User: What chemical problem does this site on the YkgJ family cysteine cluster protein from Dissulfurirhabdus thermomarina pose?

Expert: It mixes hydrophobic helix surfaces, exposed backbone and charges of both signs, so a binder has to cover greasy patches without stranding polar groups. All structures and outcomes here are computed, not measured.

User: The target sequence is: MTAPGHRPLLADYLALRGRVDALCRRIRERYGRFIACRRGCHDCCTELSVFPVEAAALADAFARMPPGPAREAVAAAGPGGCPLLVDGACALYEARPVICRTQGLPLLLDDAPSEAGAAPAVAFCPRNFRGVTDLAGDAVISLRRLNTALAAVNLRFAARCRPGRPFPDRIGIRSALRFRCAGGAGP

The starting 65-residue minibinder is: MARRIRVRRVSDGLTREEYFALVRASFERFRRRVARLSDEEQQRVAEAGFRQQEEFAEGRIDAPD

In silico complex, binder last:
């Protein structure tokens, strides 16, 4: 049984996820020769905190996991890494938070004003884009714009999920697996 | 084709764990700032939208200031 109370509220988030995936796919298709990252690479899988809407999506996905060793491993995971990492792969891969989807790609760190004239600060996995001193603009994801879109989706989710009662601004991934729109305000 | 941009590579020399921690910190800073905004300000931030990112990636607007 899924958690039907908040699943209908995820539509905008799922649409944003689809657009993020399309953006990332276009980058990987055009610049794949510079990208070493692939499914199964997990050295950067650490415990995260997420927006409430991302927590709700993770909880929905966890509730849908069939009984078995993977579900038990996630439920029993100790500290020291992402609880979703099972046998070298993410057990809830399709429900990954946004940060996990952009992993390794060039990310413009524009979440704060920069000094006039400074070259844009870009971060990407050290294995990717080696030896490259400039990038095509279409290879780069703006963190400010991405996070602005995610915040908008989360704001609408939170208002519907728990009217009049704010969520914490961060939810750890372990807690996210038990996320509920508590307090009787179901869809 | 999008114009090429000269970039400051802030992740060179980092381990992969350090790189991911850097990106995670940027996400956390933004979340904290948004959480402190009034409901009206959060809505205004929300209206900026993902469309600008898509236009940037398609080369229809210049790199962010």
């Amino acid at each position: 049984m899924t958690a039907p109370g908040h699943r209908p509220l995820l539509a905008d988030y799922l649409a944003l996820r689809g657009r993020v995936d399309a953006l990332c796919r276009r980058i990987r298709e055009r610049y794949g020769r510079f990208i070493a990252c692939r499914r199964g690479c997990h050295d950067c899988c650490t415990e995260l905190s997420v927006f409430p809407v991302e927590a709700a999506a993770l909880a929905d996905a966890f509730a849908r996991m069939p009984p078995g060793p993977a579900r038990e491993a996630v439920a029993a995971a100790g500290p020291g890494g992402c609880p979703l990492l099972v046998d070298g792969a993410c057990a809830l891969y399709e429900a990954r938070p946004v940060i996990c989807r952009t992993q390794g790609l060039p990310l413009l760190l524009d979440d704060a004003p920069s000094e006039a004239g400074a070259a844009p600060a870009v971060a990407f996995c050290p294995r990717n884009f080696r030896g490259v001193t400039d990038l095509a603009g279409d290879a780069v994801i703006s963190l400010r714009r991405l996070n602005t879109a995610l915040a908008a989706v989360n704001l609408r989710f939170a208002a519907r999920c728990r009217p009049g009662r704010p969520f914490p601004d961060r939810i750890g991934i372990r807690s996210a697996l038990r996320f509920r729109c508590a307090g009787g305000a179901g869809p | 084709m999008a114009r090429r941009i000269r970039v400051r590579r802030v992740s060179d020399g980092l381990t992969r764990e350090e790189y991911f921690a850097l990106v995670r910190a940027s996400f956390e800073r933004f979340r904290r700032r948004v959480a402190r905004l009034s409901d009206e300000e959060q809505q205004r931030v929300a209206e900026a939208g993902f469309r600008q990112q898509e236009e940037f990636a398609e080369g229809r607007i210049d790199a962010p200031d």

What does Ala46Trp do in the binder's second helix?

Expert: Ala46 only grazes target Thr148 and Ala152. With tryptophan, the candidate ranks higher and becomes the best design so far. The indole lies against target Asp12, Ala15, Leu16, Arg19, Ala149 and Val153, probably filling a space between two helices that a methyl group leaves empty.

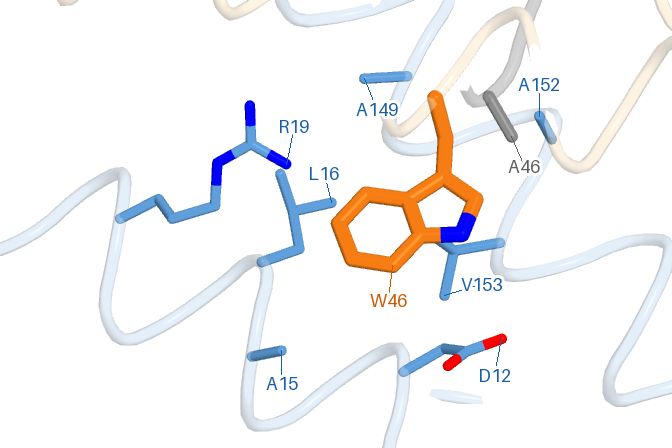
Ala46Trp near target Leu16, Ala149 and Val153, with the old side chain gray, the new one orange and target residues blue. Here and below, any dashes link polar atoms that lie close in one sampled model; only those that persist from model to model count as bonds in the text.

User: What about Leu22Glu/Asp39Pro/Trp46Ala?

Expert: Leu22 rests on target Leu109, Asp39 pairs with target Arg156 and Arg160, and Trp46 bridges the helices. This is expected to be a weaker binder. Glu22 and Pro39 find no lasting partner, and Ala46 keeps only target Ala149. Any of these losses could contribute.

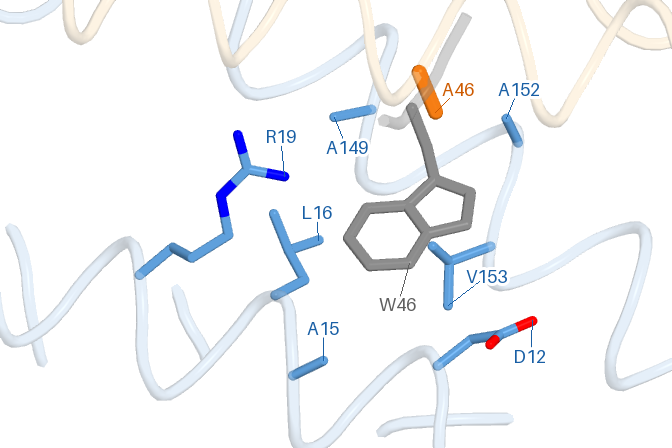
Trp46Ala with target Leu16, Ala149 and Val153.

User: And Phe30Gln, in the first helix?

Expert: Phe30 lies against target Asp111, Arg144 and Asn147. The change ranks higher and is kept. Gln30 touches target Asn147 and hydrogen-bonds to Thr148, suggesting that this polar patch suits an amide better than a ring.

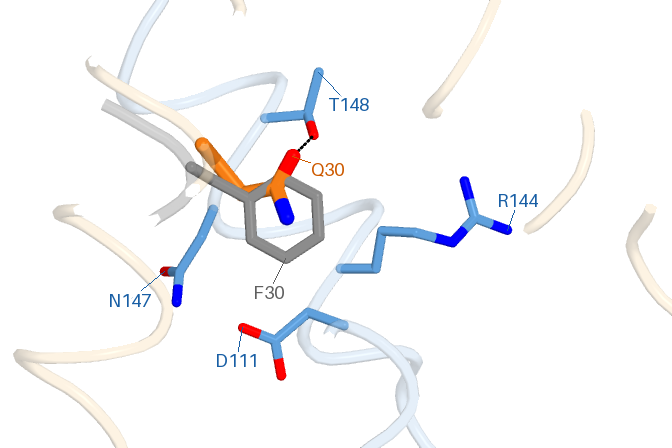
Phe30Gln with target Asp111, Arg144, Asn147 and Thr148.

User: How does Trp46Ile fare?

Expert: Trp46 reaches from target Ala149 and Val153 across to Asp12, Ala15, Leu16 and Arg19. Isoleucine ranks lower. It touches only target Ala152 and Val153, so hydrophobic character without the reach seems insufficient.

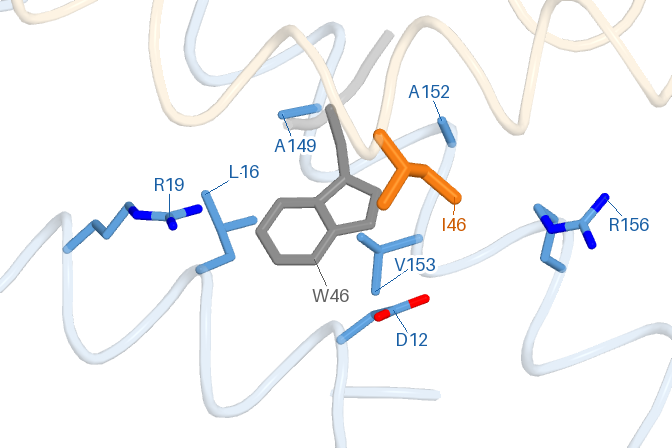
Trp46Ile with target Leu16, Ala152 and Val153.

User: What happens with Val7Ile/Ser26Asp/Glu58Arg?

Expert: Val7, in a loop, sits on target Val122 and Leu135. Ser26 hydrogen-bonds to target Asp111 and Asn147, and Glu58 forms a salt bridge with target Arg26. Together the changes give what is expected to be a stronger binder, and all are carried forward.

Ile7 adds packing on target Phe124 and Thr133. Asp26 keeps the Asn147 bond but sits near the like-charged Asp111, and Arg58 loses the salt bridge. The extra packing may outweigh those costs, but no change is isolated.

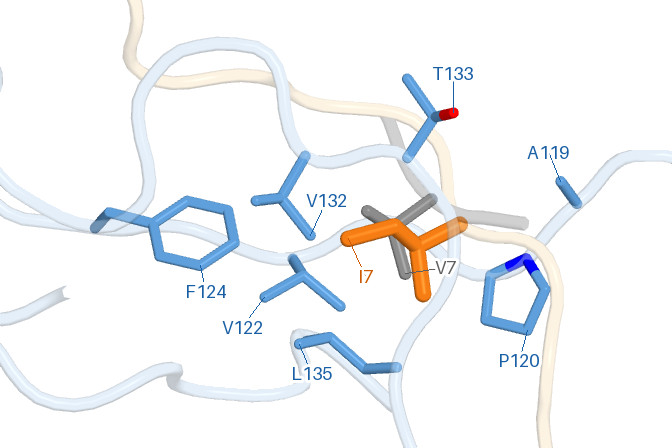
Val7Ile with target Val122, Phe124, Thr133 and Leu135.

User: What does Tyr19Phe do?

Expert: Tyr19, in the first helix, leans on target Ala123 and Phe124. The candidate ranks about the same, so tyrosine stays. Phe19 contacts target Ile99, Gln103, Leu107 and Ala123, and the hydroxyl appears dispensable.

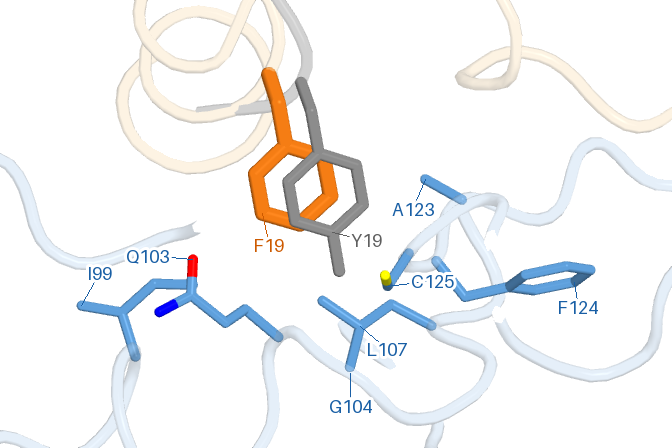
Tyr19Phe with target Ile99, Gln103, Leu107 and Ala123.

User: And Tyr19Asp?

Expert: This removes the ring from target Ala123 and Phe124 altogether. The ranking is again essentially unchanged, and tyrosine remains. Asp19 just brushes target Gln103, so this position probably contributes little despite the ring's contacts.

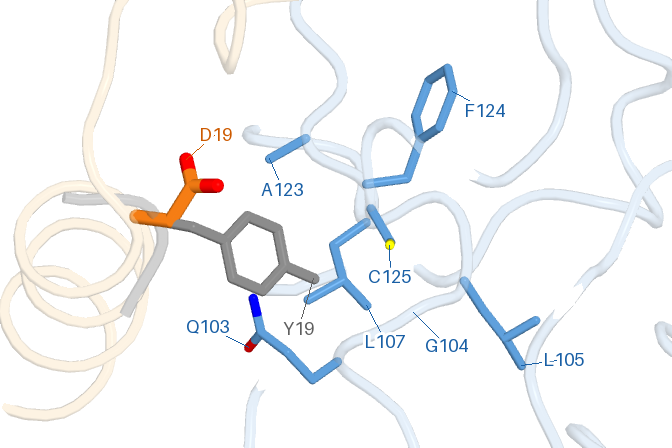
Tyr19Asp with target Gln103, Ala123 and Phe124.

User: What about Val10Ser/Arg16Met/Gln30Asp?

Expert: Val10, in a loop, covers target Ala121 and Ala123, and Arg16, in the first helix, touches target Thr46. Gln30 now hydrogen-bonds to target Asp111 and Thr148. The combination ranks far lower.

Ser10 loses Ala123, and Met16 shifts to target Cys125 and Pro126. Asp30 gains a salt bridge with target Arg144 but gives up the Asp111 bond. Lost packing and another acid in that region are plausible costs, though they cannot be separated.

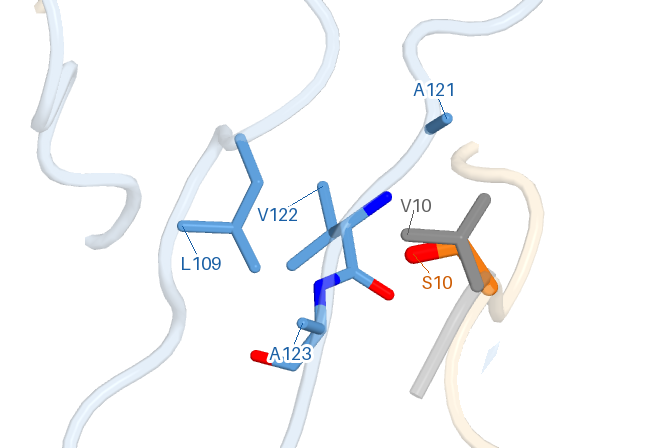
Val10Ser with target Ala121, Val122 and Ala123.

User: How does Gln30Phe do by itself?

Expert: Besides its hydrogen bonds, Gln30 packs against target Arg144, Asn147 and Thr148. Restoring phenylalanine is expected to give a weaker binder. The ring retains only Arg144, and binder Asp26 loses its bond to target Asn147. The amide probably supports a local polar network.

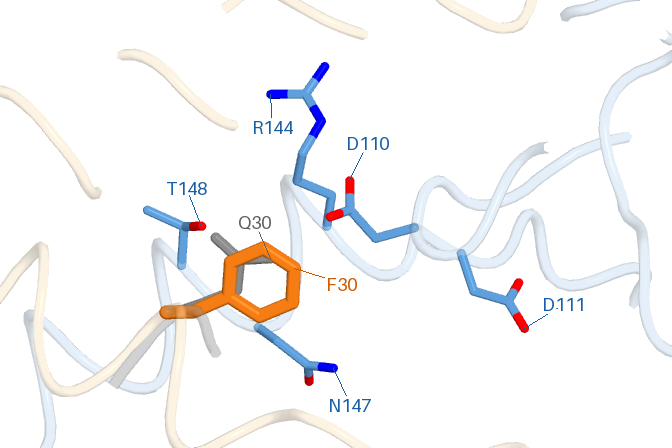
Gln30Phe with target Asp111, Arg144, Asn147 and Thr148.

User: And Tyr19Phe/Asp39Lys/Phe56Arg?

Expert: Tyr19 touches target Ala123 and Phe124, Asp39 pairs with target Arg156 and Arg160, and Phe56, in the second helix, covers target Leu108 and Val140. This candidate ranks much lower than the best design so far.

Phe19 stays packed, Lys39 has no stable contact, and Arg56 hardly reaches target Asp138. Since Tyr19Phe alone is neutral, the likelier causes are a positive charge facing arginines, the lost ring at 56, or both.

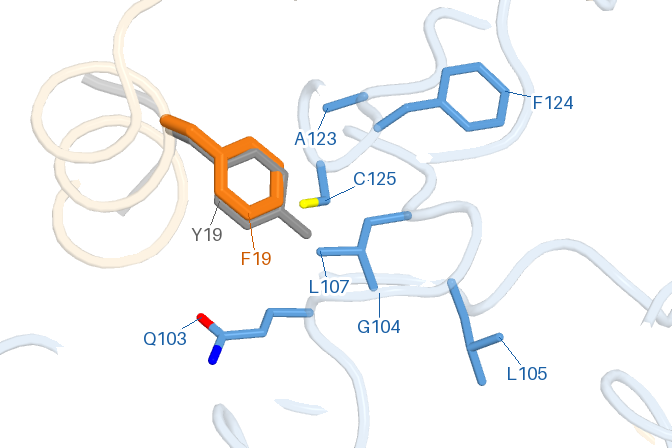
Tyr19Phe with target Gln103, Leu107, Ala123 and Phe124.

User: What does Asp39Glu do?

Expert: Asp39, in the second helix, has salt bridges to target Arg156 and Arg160, and it also packs against Arg156 and hydrogen-bonds to it through its backbone. Glutamate ranks lower. It scarcely touches Arg156, suggesting that negative charge cannot substitute for a close fit.

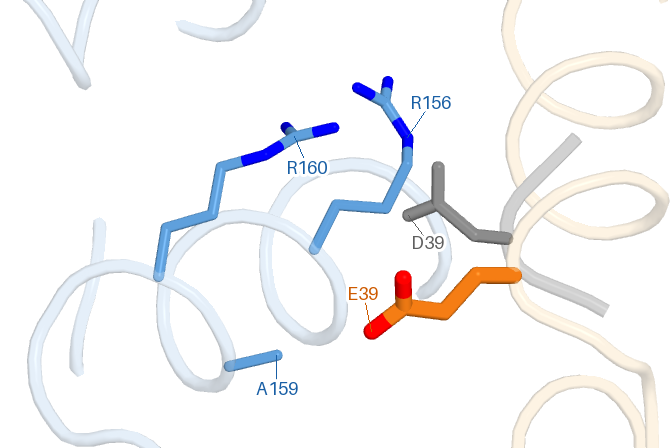
Asp39Glu with target Arg156, Ala159 and Arg160.

User: And Asp39Tyr?

Expert: This takes away the acid that pairs with those target arginines. The candidate ranks about level, and aspartate is retained. Tyr39 preserves the backbone bond to Arg156 and lies along target Arg156, Ala159 and Arg160. That packing apparently compensates for the salt bridges.

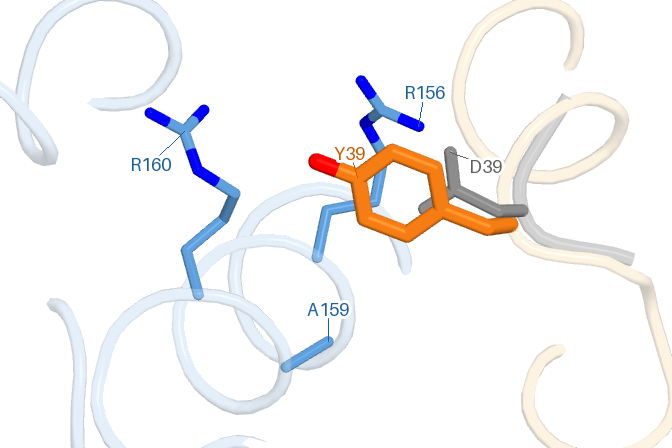
Asp39Tyr with target Arg156, Ala159 and Arg160.

User: What happens with Arg16Glu/Gln30Phe/Trp46Val?

Expert: Arg16 touches target Thr46, Gln30 bonds to target Asp111 and Thr148, and Trp46 spans target Leu16 and Val153. The result is expected to be a much weaker binder.

Glu16 pairs with target Arg127 but approaches the acidic Asp43. Phe30 makes no hydrogen bonds, and Val46 reaches only target Ala152 and Val153. The changes at 30 and 46 echo earlier single-change losses, while the effect of Glu16 is unresolved.

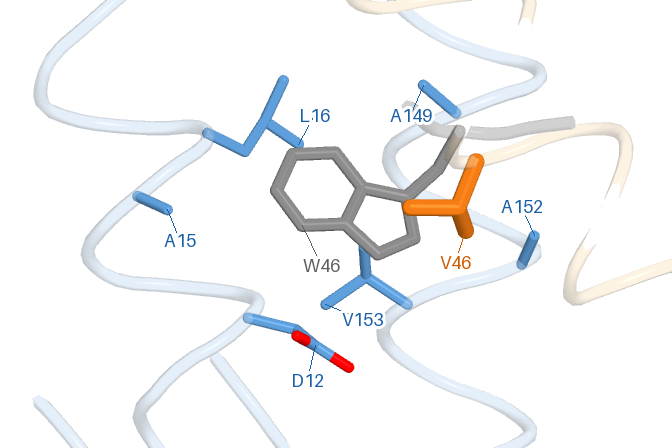
Trp46Val with target Leu16, Ala152 and Val153.

User: What about Ala2Ile?

Expert: Ala2, in the binder's N-terminal loop, touches target Asp138. The ranking hardly moves, so alanine stays. Ile2 adds target Ala136, but extra contact at a chain end may be worth little.

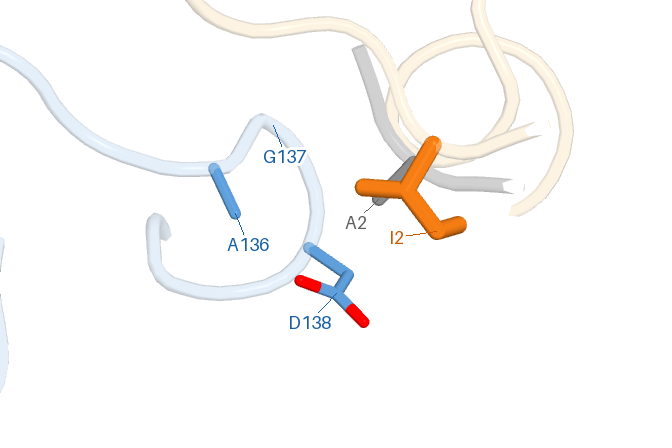
Ala2Ile with target Ala136, Gly137 and Asp138.

User: And Tyr19Asn/Asp39Pro/Phe56Leu?

Expert: Tyr19 rests on target Ala123 and Phe124, Asp39 holds target Arg156 and Arg160, and Phe56 covers target Leu108 and Val140. These changes rank far lower.

Asn19 makes only glancing contacts, Pro39 disengages, and Leu56 sits on target Val140 and Ser142. Given the tolerance at 19, the lost arginine contacts and the smaller side chain at 56 are the likelier causes.

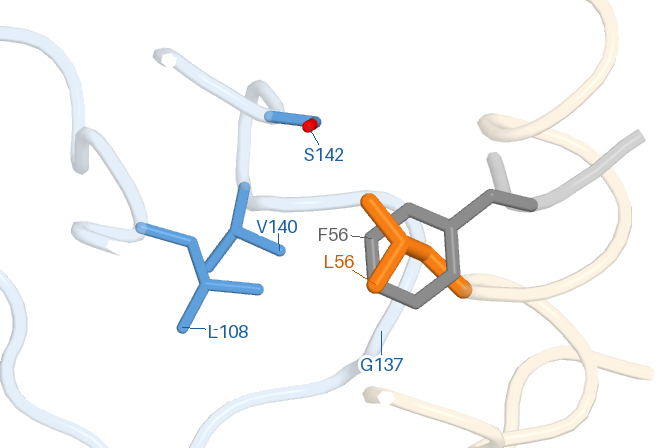
Phe56Leu with target Leu108, Val140 and Ser142.

User: How does Arg3Asp/Leu14Tyr/Val34Ser fare?

Expert: Among the loop residues, Arg3 bonds backbone to backbone with target Gly137, and Leu14 has no consistent partner. Val34, in the first helix, nestles against target Thr148, Ala151, Ala152 and Leu155. A much weaker binder is expected.

Asp3 keeps the backbone bond, Tyr14 skims target Pro126, and Ser34 retains only faint contacts. Losing valine's hydrophobic packing is a plausible explanation, although that change is not tested alone.

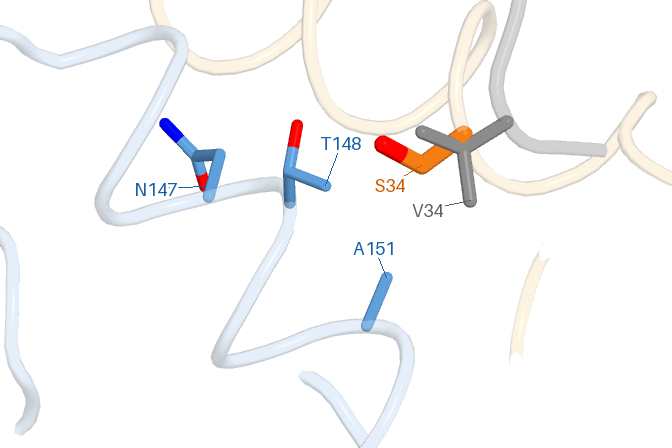
Val34Ser with target Asn147, Thr148 and Ala151.

User: What about Phe20His/Arg24Glu/Ala57Ser?

Expert: In the first helix, Phe20 contacts target Ile99 and Gln103, and Arg24 presses against the like-charged target Arg170. In the second, Ala57 touches target Asp138. The candidate ranks higher, and all of its changes are kept.

His20 lies on target Leu48 and hydrogen-bonds to Gln103. Glu24 forms a salt bridge with Arg170, and the backbone of Ser57 bonds to target Arg30. Turning repulsion into attraction probably helps, but the credit cannot be divided.

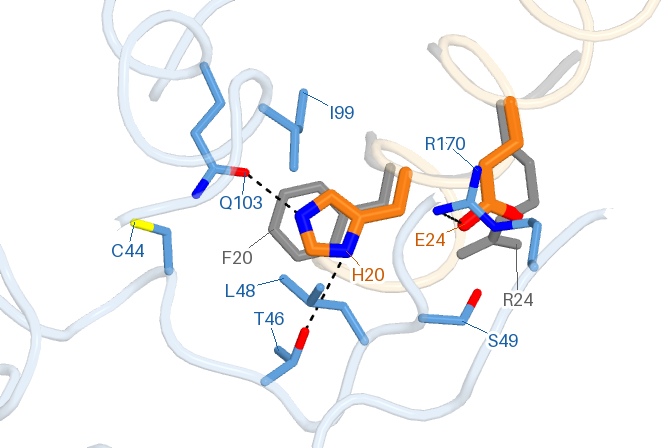
Phe20His/Arg24Glu with target Leu48, Ile99, Gln103 and Arg170.

User: Which design is best overall?

Expert: That last candidate, which ranks far higher than the start and has a confidently predicted interface. It carries Val7Ile/Phe20His/Arg24Glu/Ser26Asp/Phe30Gln/Ala46Trp/Ala57Ser/Glu58Arg.

Its sequence is: MARRIRIRRVSDGLTREEYHALVEADFERQRRRVARLSDEEQQRVWEAGFRQQEEFSRGRIDAPD

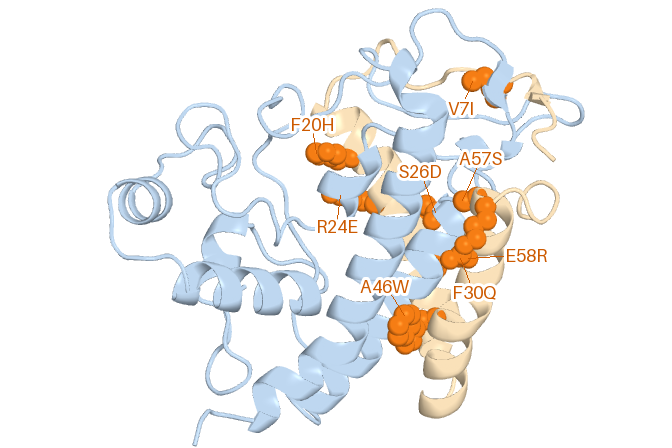
The final complex, with the target pale blue, the binder pale orange and side chains that differ from the start as orange spheres.

User: So what does this target want from a binder?

Expert: The predictions most clearly favor tryptophan at binder position 46, bridging the target helices that carry Leu16 and Val153, and glutamine at 30, in the polar patch around target Asp111 and Thr148. Position 39 should stay engaged with target Arg156 and Arg160, as aspartate and tyrosine both do.

Combined changes give softer support for hydrophobic residues at 7, 10, 34 and 56, histidine at 20, and an acid at 24 facing target Arg170. The modelled interface also retains backbone pairing along the binder's N-terminal stretch, and Phe27 and Phe50 packed against target helices, though their importance is untested. Positions 2 and 19 tolerate the single changes tried.

The predictions argue against smaller side chains at 46, phenylalanine at 30 and glutamate at 39. Lysine or proline at 39 and serine at 34 are also suspect, though they appear only alongside other changes.